# Tuning a minibinder against a bacterial KH domain

The target is the KH domain of polyribonucleotide nucleotidyltransferase from Christiangramia forsetii.

Target sequence: PKMITRRIPNEFIGALIGPGGKVIQELQKETGTTIVINEDPVTEEGIIEILGTEQEGIDKVIAKI

Starting binder sequence: SPARDEREFEEAARGLAALRREAERKAAGLRRRIEATGDPRERQRLADQANRLVDDFERRARRHGRKVRSGRLRRKLLRRMAIAGYRLHNAVVS

All structures and binding effects here are computed, and would need experiments to confirm them.

## 1. H89Y

The first variant carries H89Y, and the predicted effect on binding is strongly stabilizing. On the binder's third helix, histidine rests against target Q25 and hydrogen-bonds to it; tyrosine keeps only the packing.

The binder's K76 and Y86 lose some packing, but its second helix engages: N51 bonds to target Q25, while V54 and E58 reach target G20. That wider footprint may explain the gain. This becomes the working design.

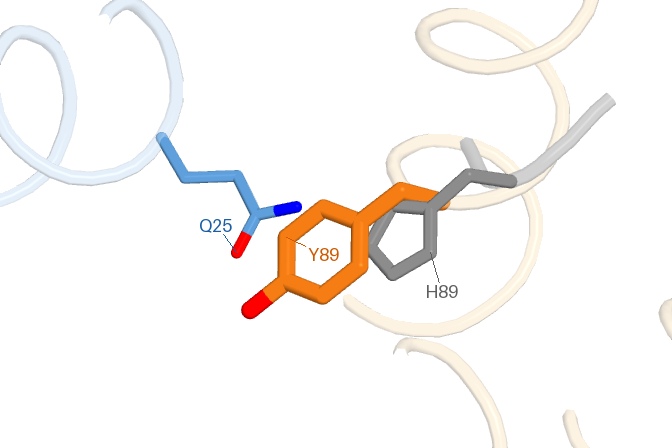
H89Y beside target Q25, with the old side chain in gray, the new one in orange and the target in blue. The close-ups each come from a single predicted structure, whose polar contacts are dashed; a bond that most other predictions lack is treated as absent in the text.

## 2. E58L and Y89L

Our model estimates that E58L with Y89L sharply diminishes binding. L89 still touches target Q25, but L58 cannot replace glutamate's hydrogen bond to the target's G20 backbone. Binder N51 and V54 also lose their contacts, and binder A82 leaves target I17. Either mutation could be responsible, and neither is kept.

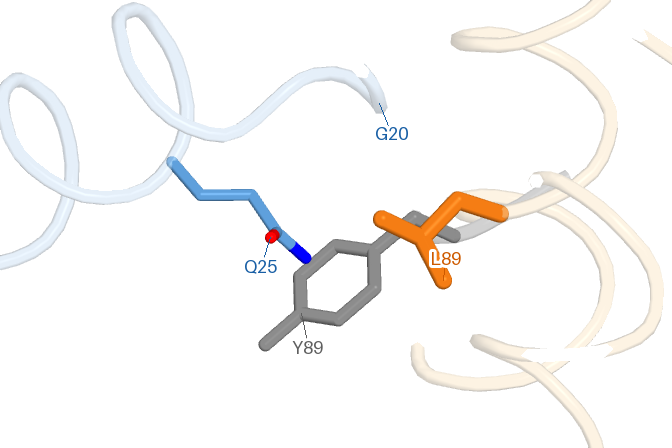
Y89L with target G20 and Q25.

## 3. A82L and N90Q

The A82L and N90Q variant is expected to be better able to bind the target. On helix 3, the longer leucine keeps alanine's contact with target I17 and extends to G14. Glutamine retains the hydrogen bond to target Q28 but gives up the one to the I35 backbone, and binder R79 now meets target I13.

Fuller packing is a plausible cause, though the mutations cannot be credited separately. Both join the working design.

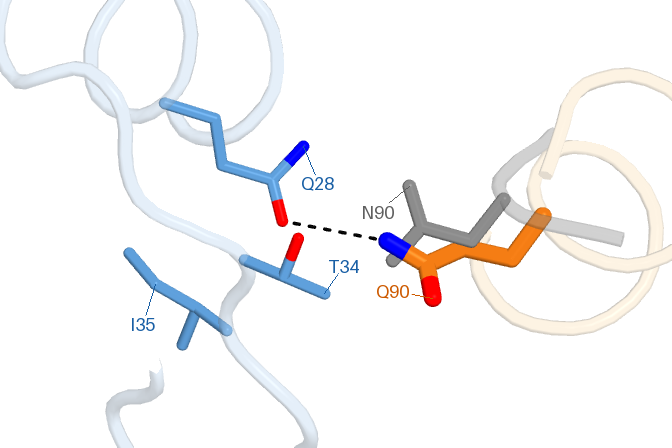
N90Q with target Q28, T34 and I35.

## 4. R79H and Y89T

With R79H and Y89T, predicted recognition of the target is much poorer. On helix 3, R79 normally lies against target N10 and I13 and forms salt bridges with E39 and E44, while binder Y89 covers target Q25. Both replacements are shorter, and histidine is mostly uncharged, but the complex is too uncertain to show what fails.

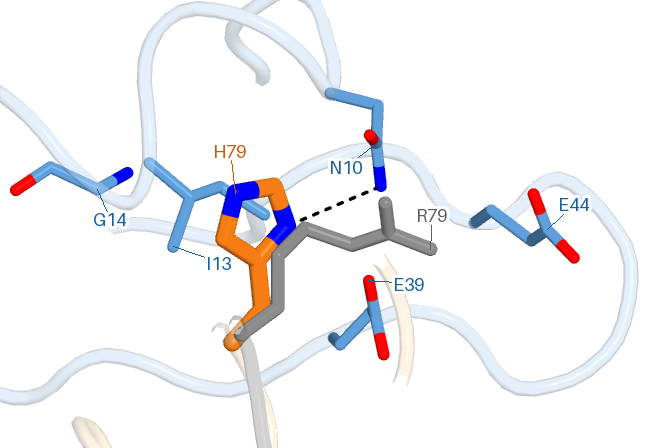
R79H with target N10, I13, G14, E39 and E44.

## 5. I83V

The sequence containing I83V is predicted to bind far more loosely. Isoleucine on helix 3 touches the hydrophobic target I13, whereas valine sits against the charged E39. Binder Q90 also loses its bond to target Q28. Removing just one carbon seems to spoil a close hydrophobic fit.

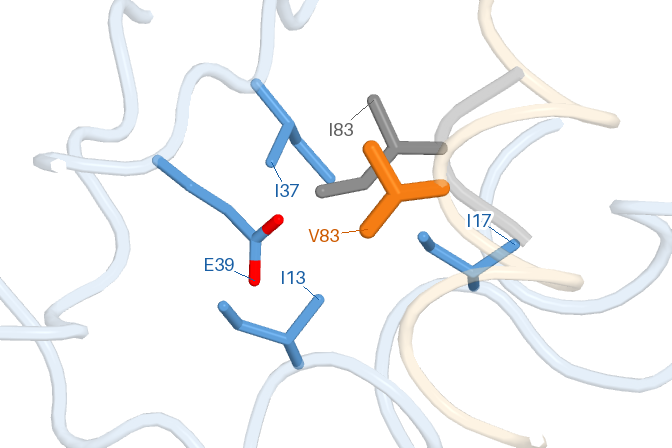
I83V with target I13, I17, I37 and E39.

## 6. V54L

With V54L, modelled binding drops steeply. Valine on helix 2 nestles against G20 in a target loop. Glycine lets a partner approach closely, so leucine may be too long, though there is no reliable placement of this variant to confirm it.

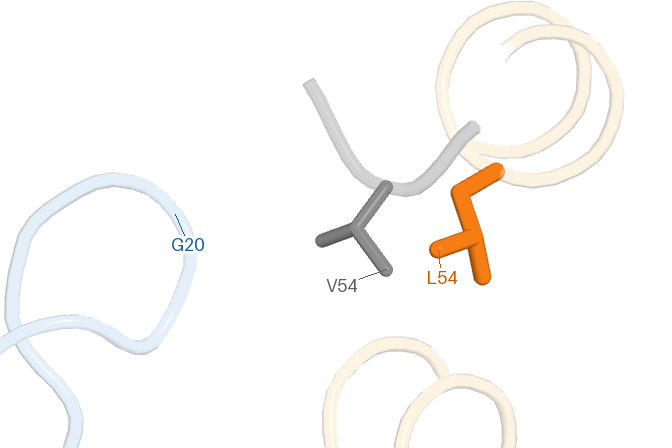
V54L with target G20.

## 7. K76N

The change is K76N, and the computed verdict is destabilizing for binding. Lysine on helix 3 forms a salt bridge with target E44, while the shorter, neutral asparagine finds no lasting partner. Binder Y86 picks up target I17, apparently too little to replace the charge pair.

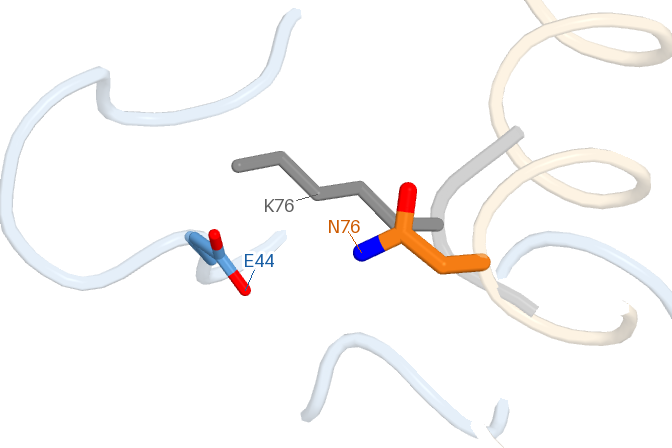
K76N with target E44.

## 8. R79K and I83T

Our model estimates that R79K with I83T greatly weakens binding. Lysine keeps the charge suited to target E39 and E44 but lacks arginine's broad hydrogen-bonding head. Threonine puts a small polar group where isoleucine meets target I13. No dependable complex emerges, and their effects cannot be separated.

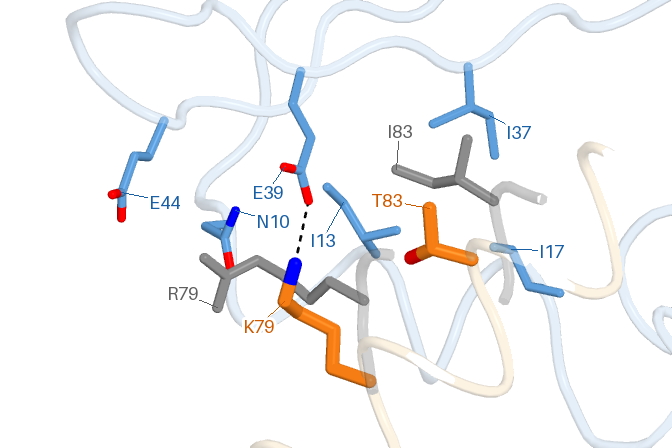
R79K and I83T with target N10, I13, I17, I37, E39 and E44.

## 9. I83Y

I83Y is expected to leave the binder much less able to bind. Tyrosine trades target I13 for I37 and E39, hydrogen-bonding to the E39 backbone, and binder Y86 gains contacts too. However, binder K76 and R79 lose their salt bridges to target E44, and R79 leaves target I13. The bulky ring seems to displace more valuable interactions than it adds.

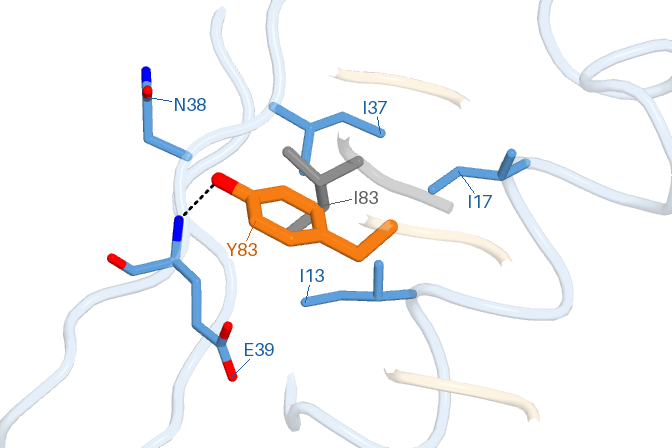
I83Y with target I13, I17, I37, N38 and E39.

## 10. R79L

In the R79L variant, computed recognition of the target is far poorer. Leucine preserves the packing against target N10 and I13 but cannot form salt bridges with E39 and E44. This suggests that arginine's charged tip supplies much of its value.

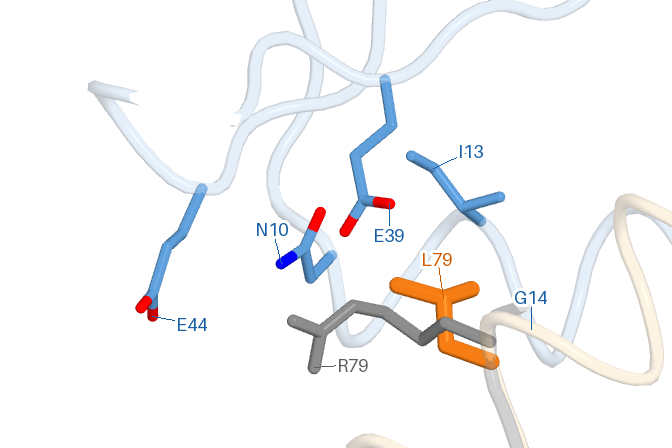
R79L with target N10, I13, G14, E39 and E44.

## 11. I83A

The sequence with I83A is modelled as binding much more loosely. Its position on the target is unresolved, but alanine is probably too short to reach target I13. With valine and tyrosine also faring badly, this site appears to need isoleucine's particular size and shape.

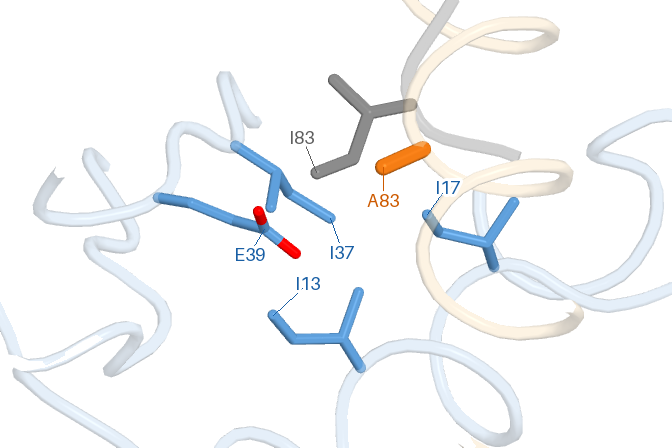
I83A with target I13, I17, I37 and E39.

## 12. E58F

With E58F, predicted binding falls sharply. Phenylalanine's ring cannot reproduce glutamate's hydrogen bond to the target's G20 backbone, and it may crowd the loop. That is a chemical inference, since the model offers no trustworthy arrangement.

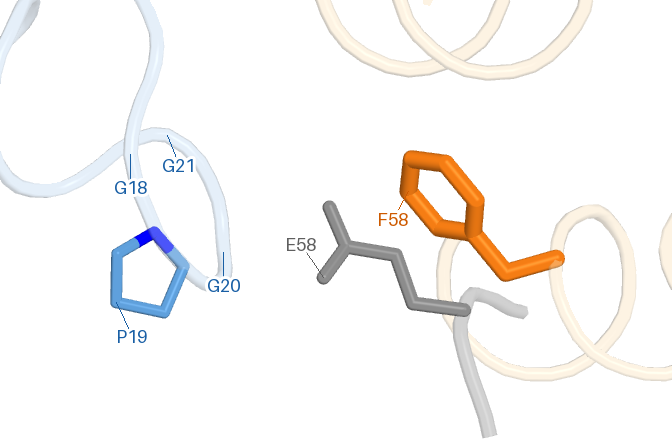
E58F with target G18, P19, G20 and G21.

## 13. L16R

Next is L16R, predicted to be stabilizing for binding. Neither leucine nor arginine at this helix 1 position keeps up contact with the target, so the interface does not explain the gain. The working design takes on L16R.

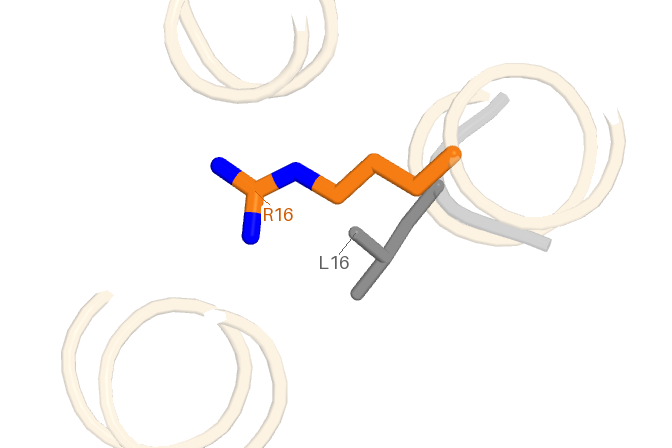
L16R, with no target residue close enough to draw.

## 14. L82I

Our model estimates that L82I reduces binding substantially. Both isomers touch target G14 and I17, and binder Y86 and R87 even add contacts, leaving the drop unexplained by the interface. Isoleucine branches closer to the backbone, which might suit this spot on helix 3 less well.

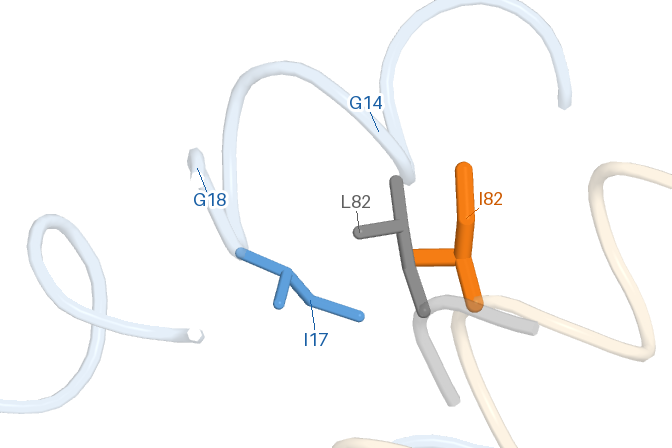
L82I with target G14, I17 and G18.

## 15. E58K

The E58K variant is expected to be far less able to bind. Lysine loses the bond to the target's G20 backbone, and other helix 2 residues let go too: N51 of target Q25, V54 of target G20 and D55 of target K22. Like leucine and phenylalanine, lysine has no side-chain acceptor for a backbone NH, and it may also repel target K22.

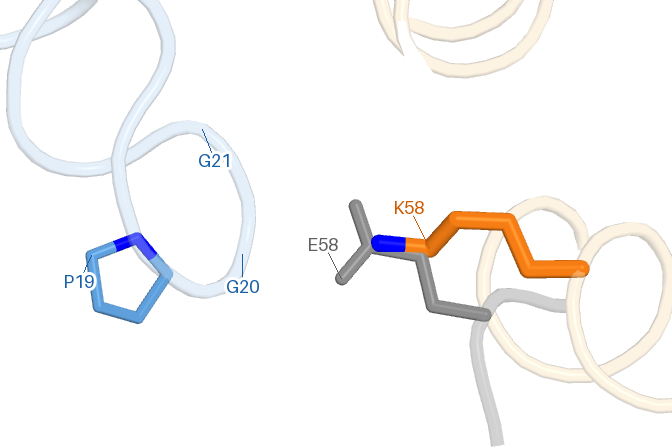
E58K with target P19, G20 and G21.

## 16. R80V

In the R80V variant, modelled recognition is much weaker. Arginine on helix 3 forms a salt bridge with target E39, which valine cannot do. Losing it is a likely cause, although the variant's bound geometry is uncertain.

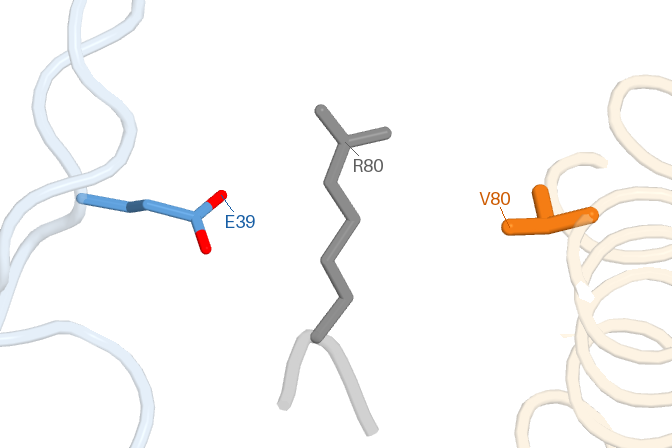
R80V laid onto the earlier design's pose, with target E39.

## 17. Y86W

The sequence containing Y86W is predicted to bind more tightly. Tyrosine on helix 3 touches target I24 and hydrogen-bonds to Q28 and the I35 backbone. Tryptophan gives up the Q28 bond, keeps the backbone bond and spreads across target I17, I24, Q25, Q28 and I37.

The larger ring probably fills this partly hydrophobic surface between the target's helices and strand more completely. Y86W enters the working design.

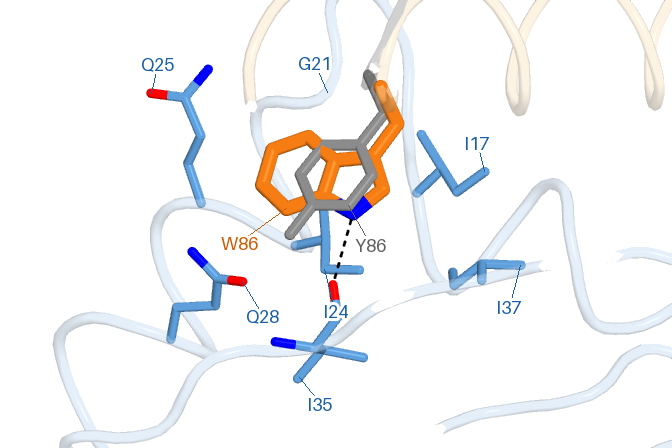
Y86W with target I17, G21, I24, Q25, Q28, I35 and I37.

## 18. N51L

With N51L, computed binding drops heavily. Asparagine on helix 2 hydrogen-bonds to target Q25, whereas leucine only grazes G20 and Q25. Binder Q90 regains a bond to target Q28, but that apparently cannot make up for the missing amide.

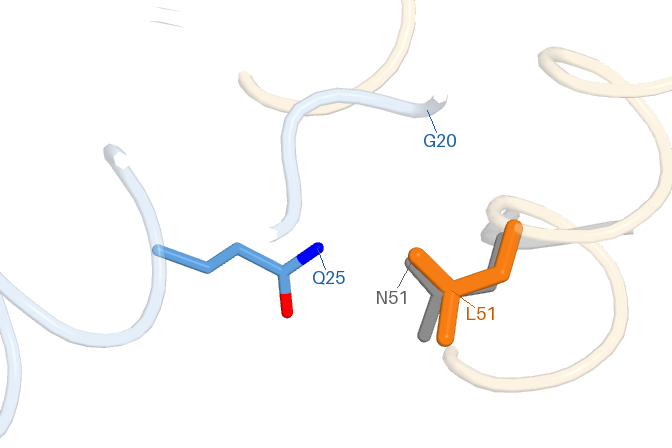
N51L with target G20 and Q25.

## 19. D55P and R87N

This variant pairs D55P with R87N, and the predicted verdict is strongly destabilizing for binding. Proline removes the salt bridge to target K22 and may distort helix 2, where binder N51, V54 and E58 all lose contacts. Asparagine gives up arginine's hydrogen bond to target N38 and merely brushes I37. Binder K76 and I83 gain some packing, and the loss cannot be assigned to either mutation alone.

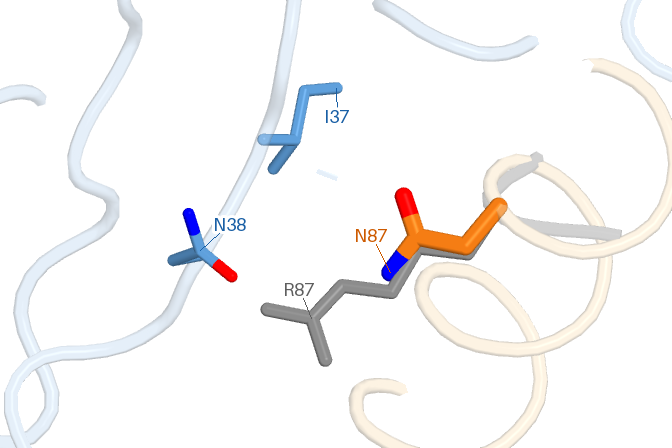
R87N with target I37 and N38.

## What this target wants from a binder

The best design carries L16R, A82L, Y86W, H89Y and N90Q. It is predicted to bind far better than the start, with a confidently modelled interface.

Final sequence: SPARDEREFEEAARGRAALRREAERKAAGLRRRIEATGDPRERQRLADQANRLVDDFERRARRHGRKVRSGRLRRKLLRRMLIAGWRLYQAVVS

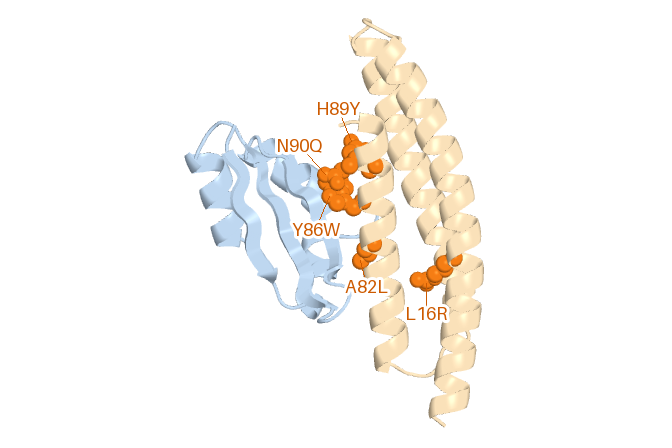
The final complex, with the target in pale blue, the binder in pale orange and side chains that differ from the start as orange spheres.

On binder helix 3, the predictions favor a closely fitted hydrophobic center: leucine at 82 against target G14 and I17, isoleucine at 83 against target I13, and tryptophan at 86 spanning the target's helices and strand. Beside it they favor long, positive side chains, with binder K76, R79 and R80 facing target E39 and E44. In the final model, binder R87, Y89 and Q90 add hydrogen bonds to target N38, Q25 and the I35 backbone, respectively.

On helix 2, they favor a compact valine at 54 against target G20, surrounded by polar partners: N51 for target Q25, D55 for target K22 and E58 for the target's G20 backbone.

The predictions argue against removing those charges, making 51 or 58 hydrophobic, and probably placing proline in helix 2. Even conservative swaps such as V54L, L82I and I83V carry large predicted costs, so shape appears to matter alongside hydrophobicity.